The binder covers a mostly helical surface of aminoalkylphosphonic acid N-acetyltransferase from Helicobacter, where proline, threonine, alanine and tyrosine side chains lie among glutamates. It is a 113-residue nanobody, and numbering runs sequentially along each chain, without an antibody scheme.

Target sequence: MQELITPKEIQNAYNLMQELRPYLSLEEFTTKVAYQQENMQYRLFASYHKSQNIIGLCGVMPFFVLYREKCLYICDFIIAPHLRGQGLGQRFLQEIEEMAKKEGYSQIELSSNLKREEAHRFYEKKMNFQKMSYVFVKSLK

Starting binder sequence: EVQLVESGGGVVQPGGSLRLSCVASRITFSEYIMAWYRQTPGNQRDWLATIFTKGDTLYADSVKGRFTVSRDNAKNTVYLQMNSLRPEDTALYYCRDFLNNYWGQGTLVTVSS

Predicted starting complex, target first:
């Protein structure tokens, strides 16, 4: 896997990230990633399985909260839709876990939309995540 | 409150050049990611270019190679150098701070003979 750092490198991830975030414009994507890199220690990793094209993306940041140990938060995770079912997601997430261990993290956390049942099975059955909490969101508009 | 003021618009012949300026106030400009947009009547504003805090740039395909965005942090100013102008570049041009959703009033560029 490779970390994407510059805006041009991030731009190359747009088409795949848009599969996960369908209303995301290119400007919003590149601008928000740059902001998160500068202010929130966000890091975007790409996977290149046997091709020069990006086939997987994983965005992470530190989650240093009082009720967790040293935790890495997975903000974004996607494998190219046409390549799913080949173990690429498991292999890529294992690389992320290995990096996190080397960097001294003892936990990883994510949230997943209630409708994403296939993703929930992957995290629980393949990757041994445990369901722990509800996520509550309130609009302040 | 952030204020963005565009200038440098005008009338130019096809093939000509213009340099637009956008002066920002009430911000630490070096920490801001700035963008240029344009709008024709009845249409959405189209993104053209972004300049990042460290000077990296991105361009829409429609203007890549013809337009250059740059910044002068000492003057709190972002620029758009427009070359090889075409009639379809006729529009109201805006600078933008996307994260805070601030827009200027725009500067008009007209490309006609």
């Amino acid at each position: 896997m490779q970390e994407l750092i510059t805006p041009k490198e991030i731009q190359n991830a747009y088409n795949l990230m848009q599969e996960l975030r369908p209303y995301l414009s290119l400007e919003e994507f590149t601008t928000k990633v740059a902001y998160q890199q500068e202010n929130m220690q966000y890091r975007l990793f790409a996977s290149y399985h046997k091709s020069q094209n990006i086939i997987g993306l994983c965005g992470v940041m530190p989650f240093f909260v009082l009720y967790r140990e040293k935790c890495l938060y997975i903000c974004d995770f996607i494998i190219a839709p046409h390549l799913r079912g080949q173990g690429l997601g498991q292999r890529f997430l294992q690389e992320i876990e290995e990096m996190a261990k080397k960097e001294g993290y003892s936990q990883i956390e994510l949230s997943s939309n209630l409708k994403r049942e296939e993703a929930h099975r992957f995290y629980e059955k393949k990757m041994n995540f445990q369901k722990m909490s509800y996520v509550f969101v309130k609009s302040l508009k | 409150e952030v204020q963005l003021v565009e200038s440098g618009g005008g009338v130019v012949q096809p093939g000509g050049s213009l340099r637009l300026s956008c002066v920002a106030s009430r911000i630490t400009f070096s920490e801001y990611i700035m963008a240029w947009y344009r709008q024709t009547p009845g249409n959405q504003r189209d993104w053209l270019a972004t300049i990042f805090t460290k000077g990296d740039t991105l361009y829409a395909d429609s203007v890549k190679g013809r337009f250059t965005v740059s910044r002068d942090n000492a003057k709190n100013t972002v620029y758009l150098q427009m070359n090889s102008l075409r009639p379809e570049d006729t529009a109201l041009y805006y600078c933008r701070d996307f994260l805070n959703n601030y827009w200027g009033q725009g500067t008009l560029v007209t490309v006609s003979s």

All structures here are models, and the effects on binding are computed estimates that no experiment has tested.

At the start, the binder's CDR2 covers target P7, K8, T30 and A34 and reaches E38. CDR1 touches target T31, CDR3 meets E27, E28, T31 and Y35, and the framework lies against L26 and E27. Each trial makes substitutions in the parent sequence, the best design so far.

## Trial 1: R96->Q

For the R96->Q variant, predicted binding deteriorates sharply. In the parent sequence, R96 of CDR3 forms a salt bridge with target E27. Glutamine is shorter and neutral, and the variant cannot be placed reliably on the target. Arginine's charge or reach probably suits this acidic patch, and R96 stays.

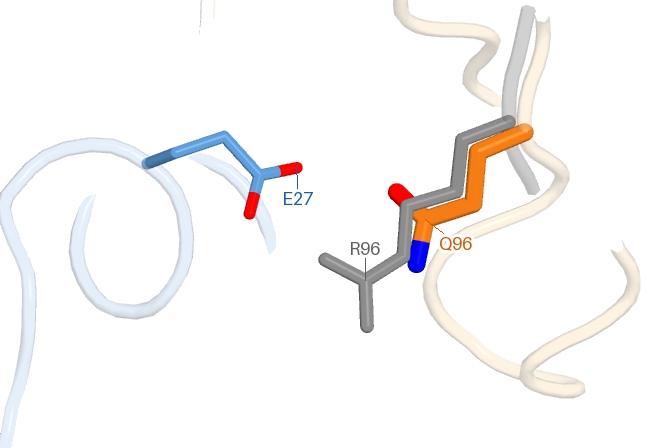
R96->Q beside target E27, with the old side chain in gray, the new one in orange and target residues in blue. Dashes in these pictures mark polar contacts in a single prediction; the text counts only contacts that most of the models share.

## Trial 2: F52->L

If the binder undergoes F52->L, the complex is expected to form much less readily. F52 in CDR2 rests against target P7, T30 and A34, whereas the leucine variant finds no convincing position. Leucine is also hydrophobic, which suggests that these small target side chains need the broad face of a ring.

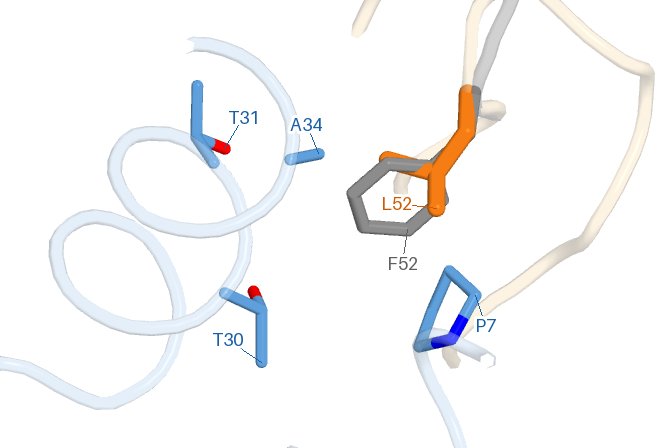
F52->L laid onto the parent's pose, with target P7, T30, T31 and A34.

## Trial 3: A35->N/D56->L

The computed outcome for A35->N/D56->L, compared with the parent sequence, is a large loss of binding. Binder A35 only grazes target E27, and binder D56 lies against target P7. The variant's placement is uncertain. Asparagine may crowd the interface, or leucine may disturb CDR2, but their effects cannot be separated.

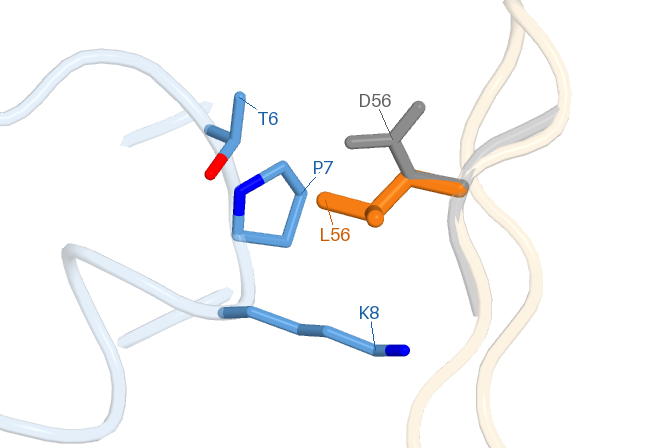
D56->L laid onto the parent's pose, near target T6, P7 and K8.

## Trial 4: T50->K/L58->H

The T50->K/L58->H variant is predicted to bind far worse. Binder T50 lightly brushes target E27 and T31, while binder L58 covers target P7, K8 and T30. No dependable complex emerges for the variant. Lysine may be too long despite the acid nearby, and polar histidine may replace leucine's packing poorly.

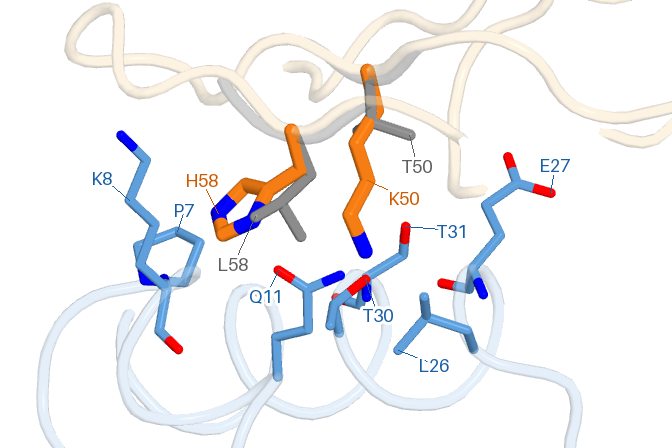
T50->K/L58->H overlaid on the parent's pose, with target residues including P7, K8, E27, T30 and T31.

## Trial 5: K54->R

The modeled effect of K54->R on binding is roughly neutral. K54 in CDR2 forms a salt bridge with target E38, but arginine makes no lasting contact. Binder T53 now meets E38, while framework Y37 stops packing against target E27. The salt bridge appears replaceable, though the parent sequence stays unchanged.

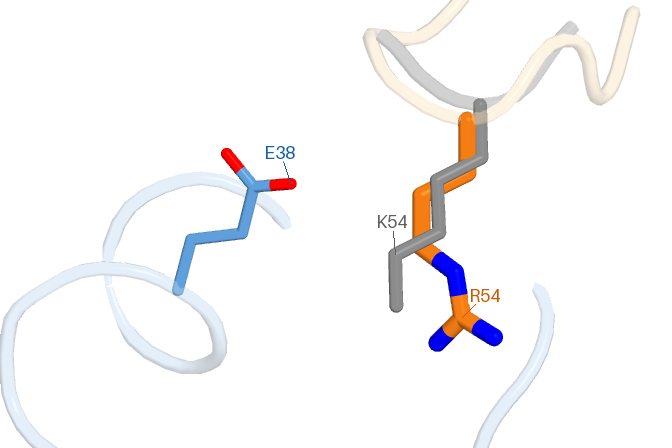
K54->R with target E38.

## Trial 6: F52->W/R96->Y

The F52->W/R96->Y variant, set against the parent sequence, is a much weaker binder in the prediction. It enlarges the ring over target P7, T30 and A34, removes the positive charge paired with target E27, and has no reliable binding geometry. Losing R96 could suffice, given trial 1, so tryptophan's own effect is unknown.

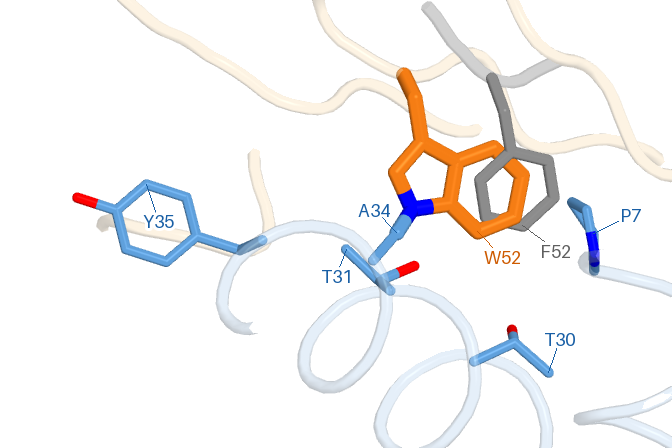
F52->W with target P7, T30, T31, A34 and Y35.

## Trial 7: D56->W/F98->K

For D56->W/F98->K, computed binding falls steeply. Binder D56 touches target P7, and F98 in CDR3 lies across target E27, E28 and T31. Lysine might seem suited to those glutamates, yet the variant takes up no clear position. Lost nonpolar packing at 98 or excess bulk at 56 could be responsible.

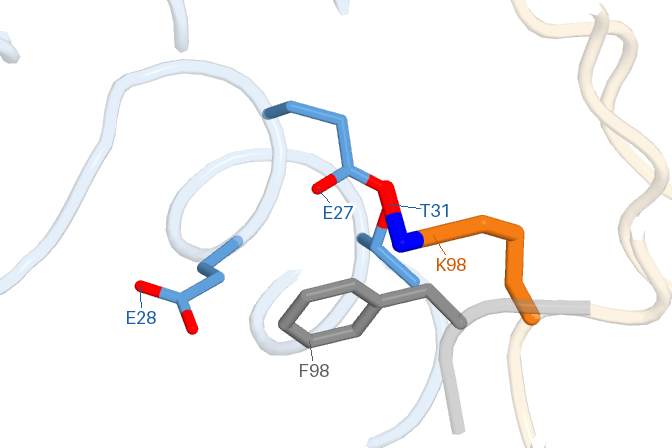
F98->K with target E27, E28 and T31.

## Trial 8: I33->H/F98->M

With I33->H/F98->M, the complex is expected to form more readily. In CDR1, histidine keeps isoleucine's contact with target T31 and adds A34. Methionine retains target E27 and T31 but gives up E28. Binder R96 switches its salt bridge from target E27 to E28, and binder F52 reaches target T31. Flexible methionine may fit the helix better than a rigid ring, though this trial isolates neither substitution. Both enter the parent sequence.

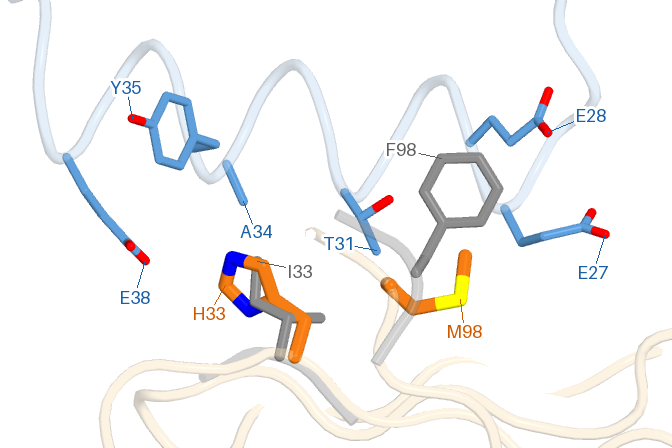
I33->H/F98->M with target E27, E28, T31, A34, Y35 and E38.

## Trial 9: L58->S/Y59->D

Relative to the new parent sequence, the predicted outcome for L58->S/Y59->D is a heavy loss. In CDR2, L58 contacts target P7, K8, Q11 and T30, while Y59 only skims Q11. The variant has no trustworthy placement. Serine probably leaves that patch uncovered, although replacing tyrosine with a charged residue may also contribute.

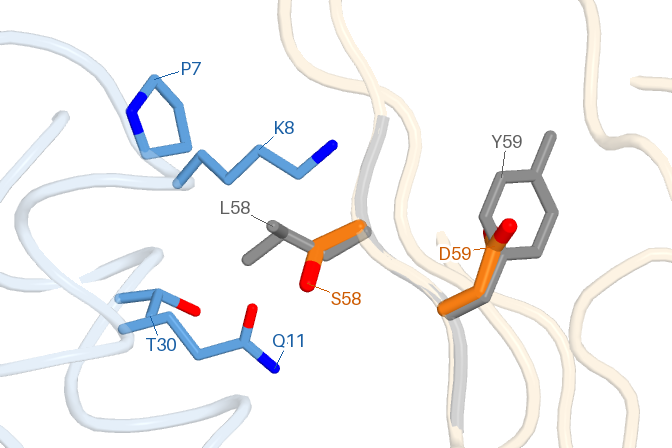
L58->S/Y59->D laid onto the parent's pose, with target P7, K8, Q11 and T30.

## Trial 10: H33->I

The H33->I variant binds better, according to the prediction. The restored isoleucine touches only target T31, which binder L99 now also meets. Binder Y37 loses its packing against target E27, binder F52 leaves T31, and binder R96 loses its salt bridge to target E28. A branched nonpolar side chain may suit the threonine's methyl group better than histidine does.

The reversion is kept. The parent sequence now differs from the start only by F98->M, which therefore accounts for the gain so far.

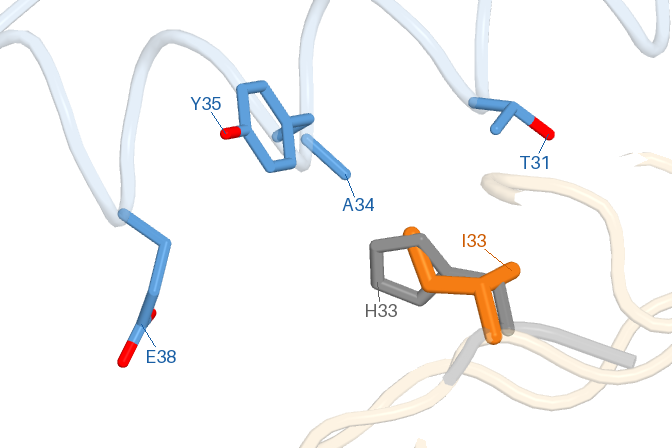
H33->I with target T31, A34, Y35 and E38.

## Trial 11: F52->Y/L99->W

The computed effect of F52->Y/L99->W on binding is negative. Tyrosine keeps the ring's contacts with target P7, T30 and A34 and adds a hydrogen bond to T30. In CDR3, L99 touches target T31 and Y35, while tryptophan meets only Y35. Its bulk, or the cost of stripping water from the new hydroxyl, may outweigh the added bond.

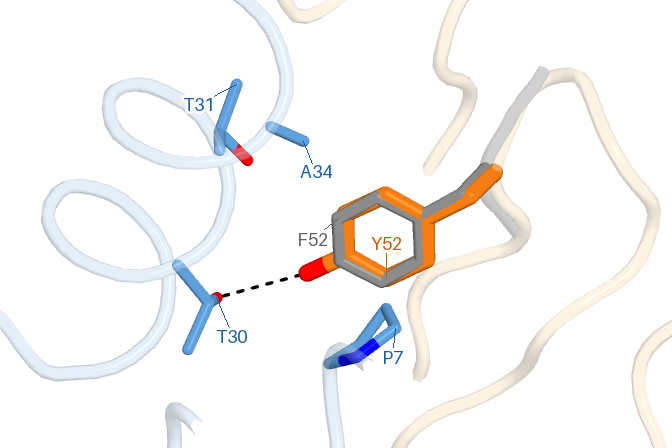
F52->Y with target P7, T30, T31 and A34.

## Trial 12: F52->Y/D56->Q

Set against the parent sequence, F52->Y/D56->Q is predicted to be a far weaker binder. Tyrosine again preserves the ring's packing and hydrogen-bonds to target T30, and glutamine touches target P7 as aspartate does. The contacts do not explain the drop. Both tyrosine variants lose ground, but each carries a second substitution.

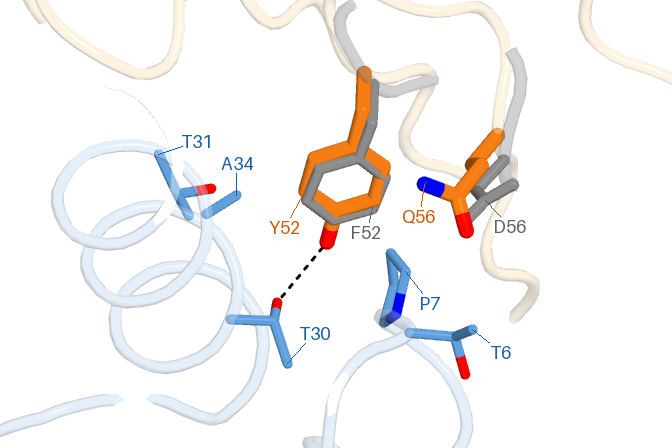
F52->Y/D56->Q with target T6, P7, T30, T31 and A34.

## Trial 13: I33->G

For the I33->G variant, modeled binding deteriorates greatly. Glycine loses isoleucine's contact with target T31, and binder L99 leaves T31 too. Binder Y37, F52 and R96 regain contacts with target E27, T31 and E28, respectively, without making up the loss. Removing the side chain probably leaves a gap or loosens CDR1.

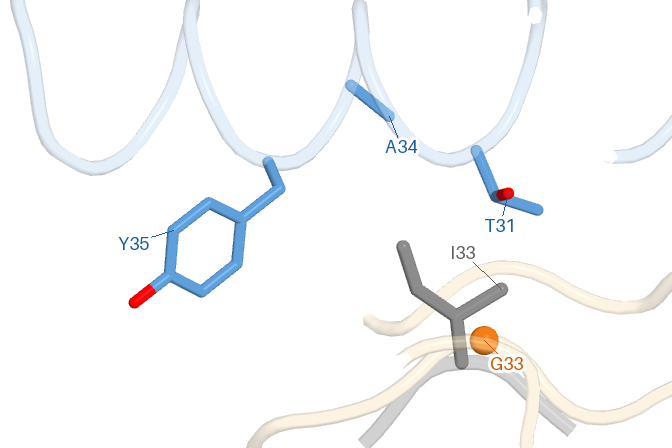
I33->G with target T31, A34 and Y35.

## Trial 14: F29->V/L99->I

If the binder undergoes F29->V/L99->I, the complex is predicted to form more readily. Position 29 in CDR1 has no persistent target contact before or after. At 99, isoleucine keeps target Y35 and drops T31. These contacts leave the gain unexplained, though either substitution might adjust the shape of its loop. Both are carried forward.

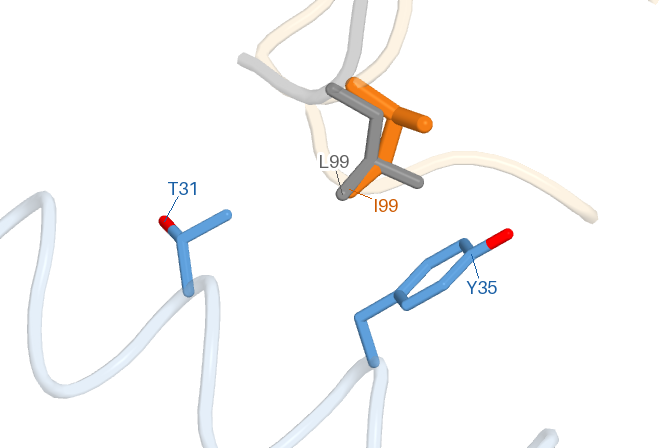
L99->I with target T31 and Y35.

## Trial 15: E31->K/N100->D

The expected binding outcome for E31->K/N100->D is a wash. Neither binder position, 31 in CDR1 or 100 in CDR3, holds a contact with the target before or after. The altered charges probably lie too far from the interface to matter, and the parent sequence is retained.

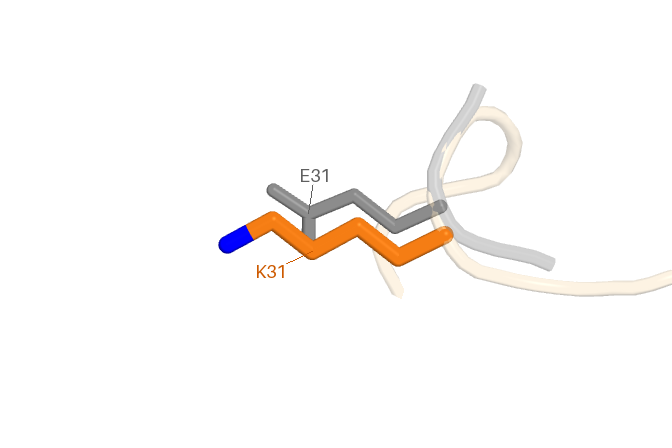
Binder E31->K, with no target residue close enough to draw.

## Trial 16: F52->V/T53->G

The F52->V/T53->G variant is computed to bind much worse. In the parent sequence, F52 covers target P7, T30 and A34, while T53 both packs against and hydrogen-bonds to target E38. The variant lacks the ring and the hydroxyl and cannot be positioned with confidence. Either loss could matter, and neither substitution is kept.

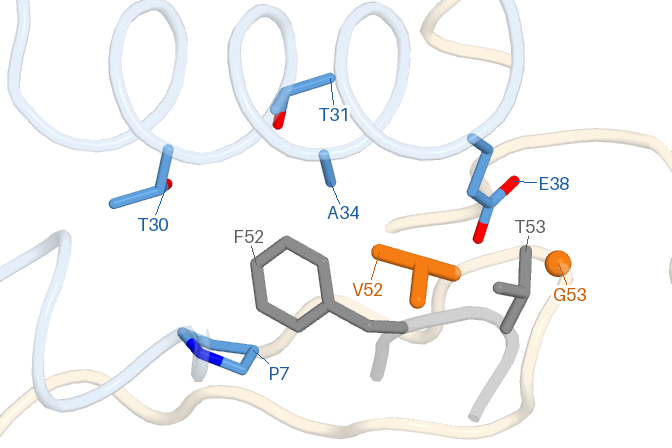
F52->V/T53->G with target P7, T30, T31, A34 and E38.

## The resulting design

The best design, from trial 14, carries F29->V/F98->M/L99->I. It is predicted to bind far better than the start, and its interface is modeled with confidence.

Final binder sequence: EVQLVESGGGVVQPGGSLRLSCVASRITVSEYIMAWYRQTPGNQRDWLATIFTKGDTLYADSVKGRFTVSRDNAKNTVYLQMNSLRPEDTALYYCRDMINNYWGQGTLVTVSS

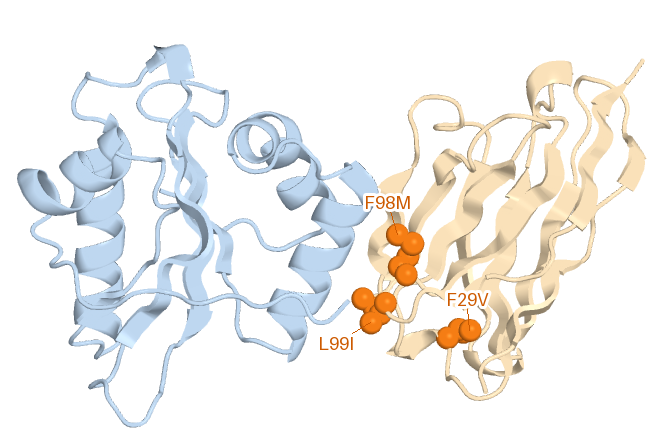
The whole final complex, with the target in pale blue, the binder in pale orange and side chains that differ from the start as orange spheres.

## What this target wants

The predictions favor closely fitted nonpolar side chains: phenylalanine at binder 52 over target P7, T30 and A34, leucine at 58 over target P7, K8 and T30, and isoleucine at 33 on target T31. In CDR3, they prefer methionine to phenylalanine at 98, against target E27 and T31. Isoleucine at 99, against target Y35, is supported only together with binder V29.

Around this core, binder W47 meets target E27, D56 meets target P7, and T53 hydrogen-bonds to target E38. The predictions also favor keeping binder R96, although its salt bridge is absent from the final model.

The clearest things to avoid are trading the ring at 52 for leucine, removing the side chain at 33 and replacing R96 with glutamine. Polar residues at 58 and replacements of D56 also fare badly, though only in paired substitutions. An added hydrogen bond or salt bridge does not by itself signal better predicted binding.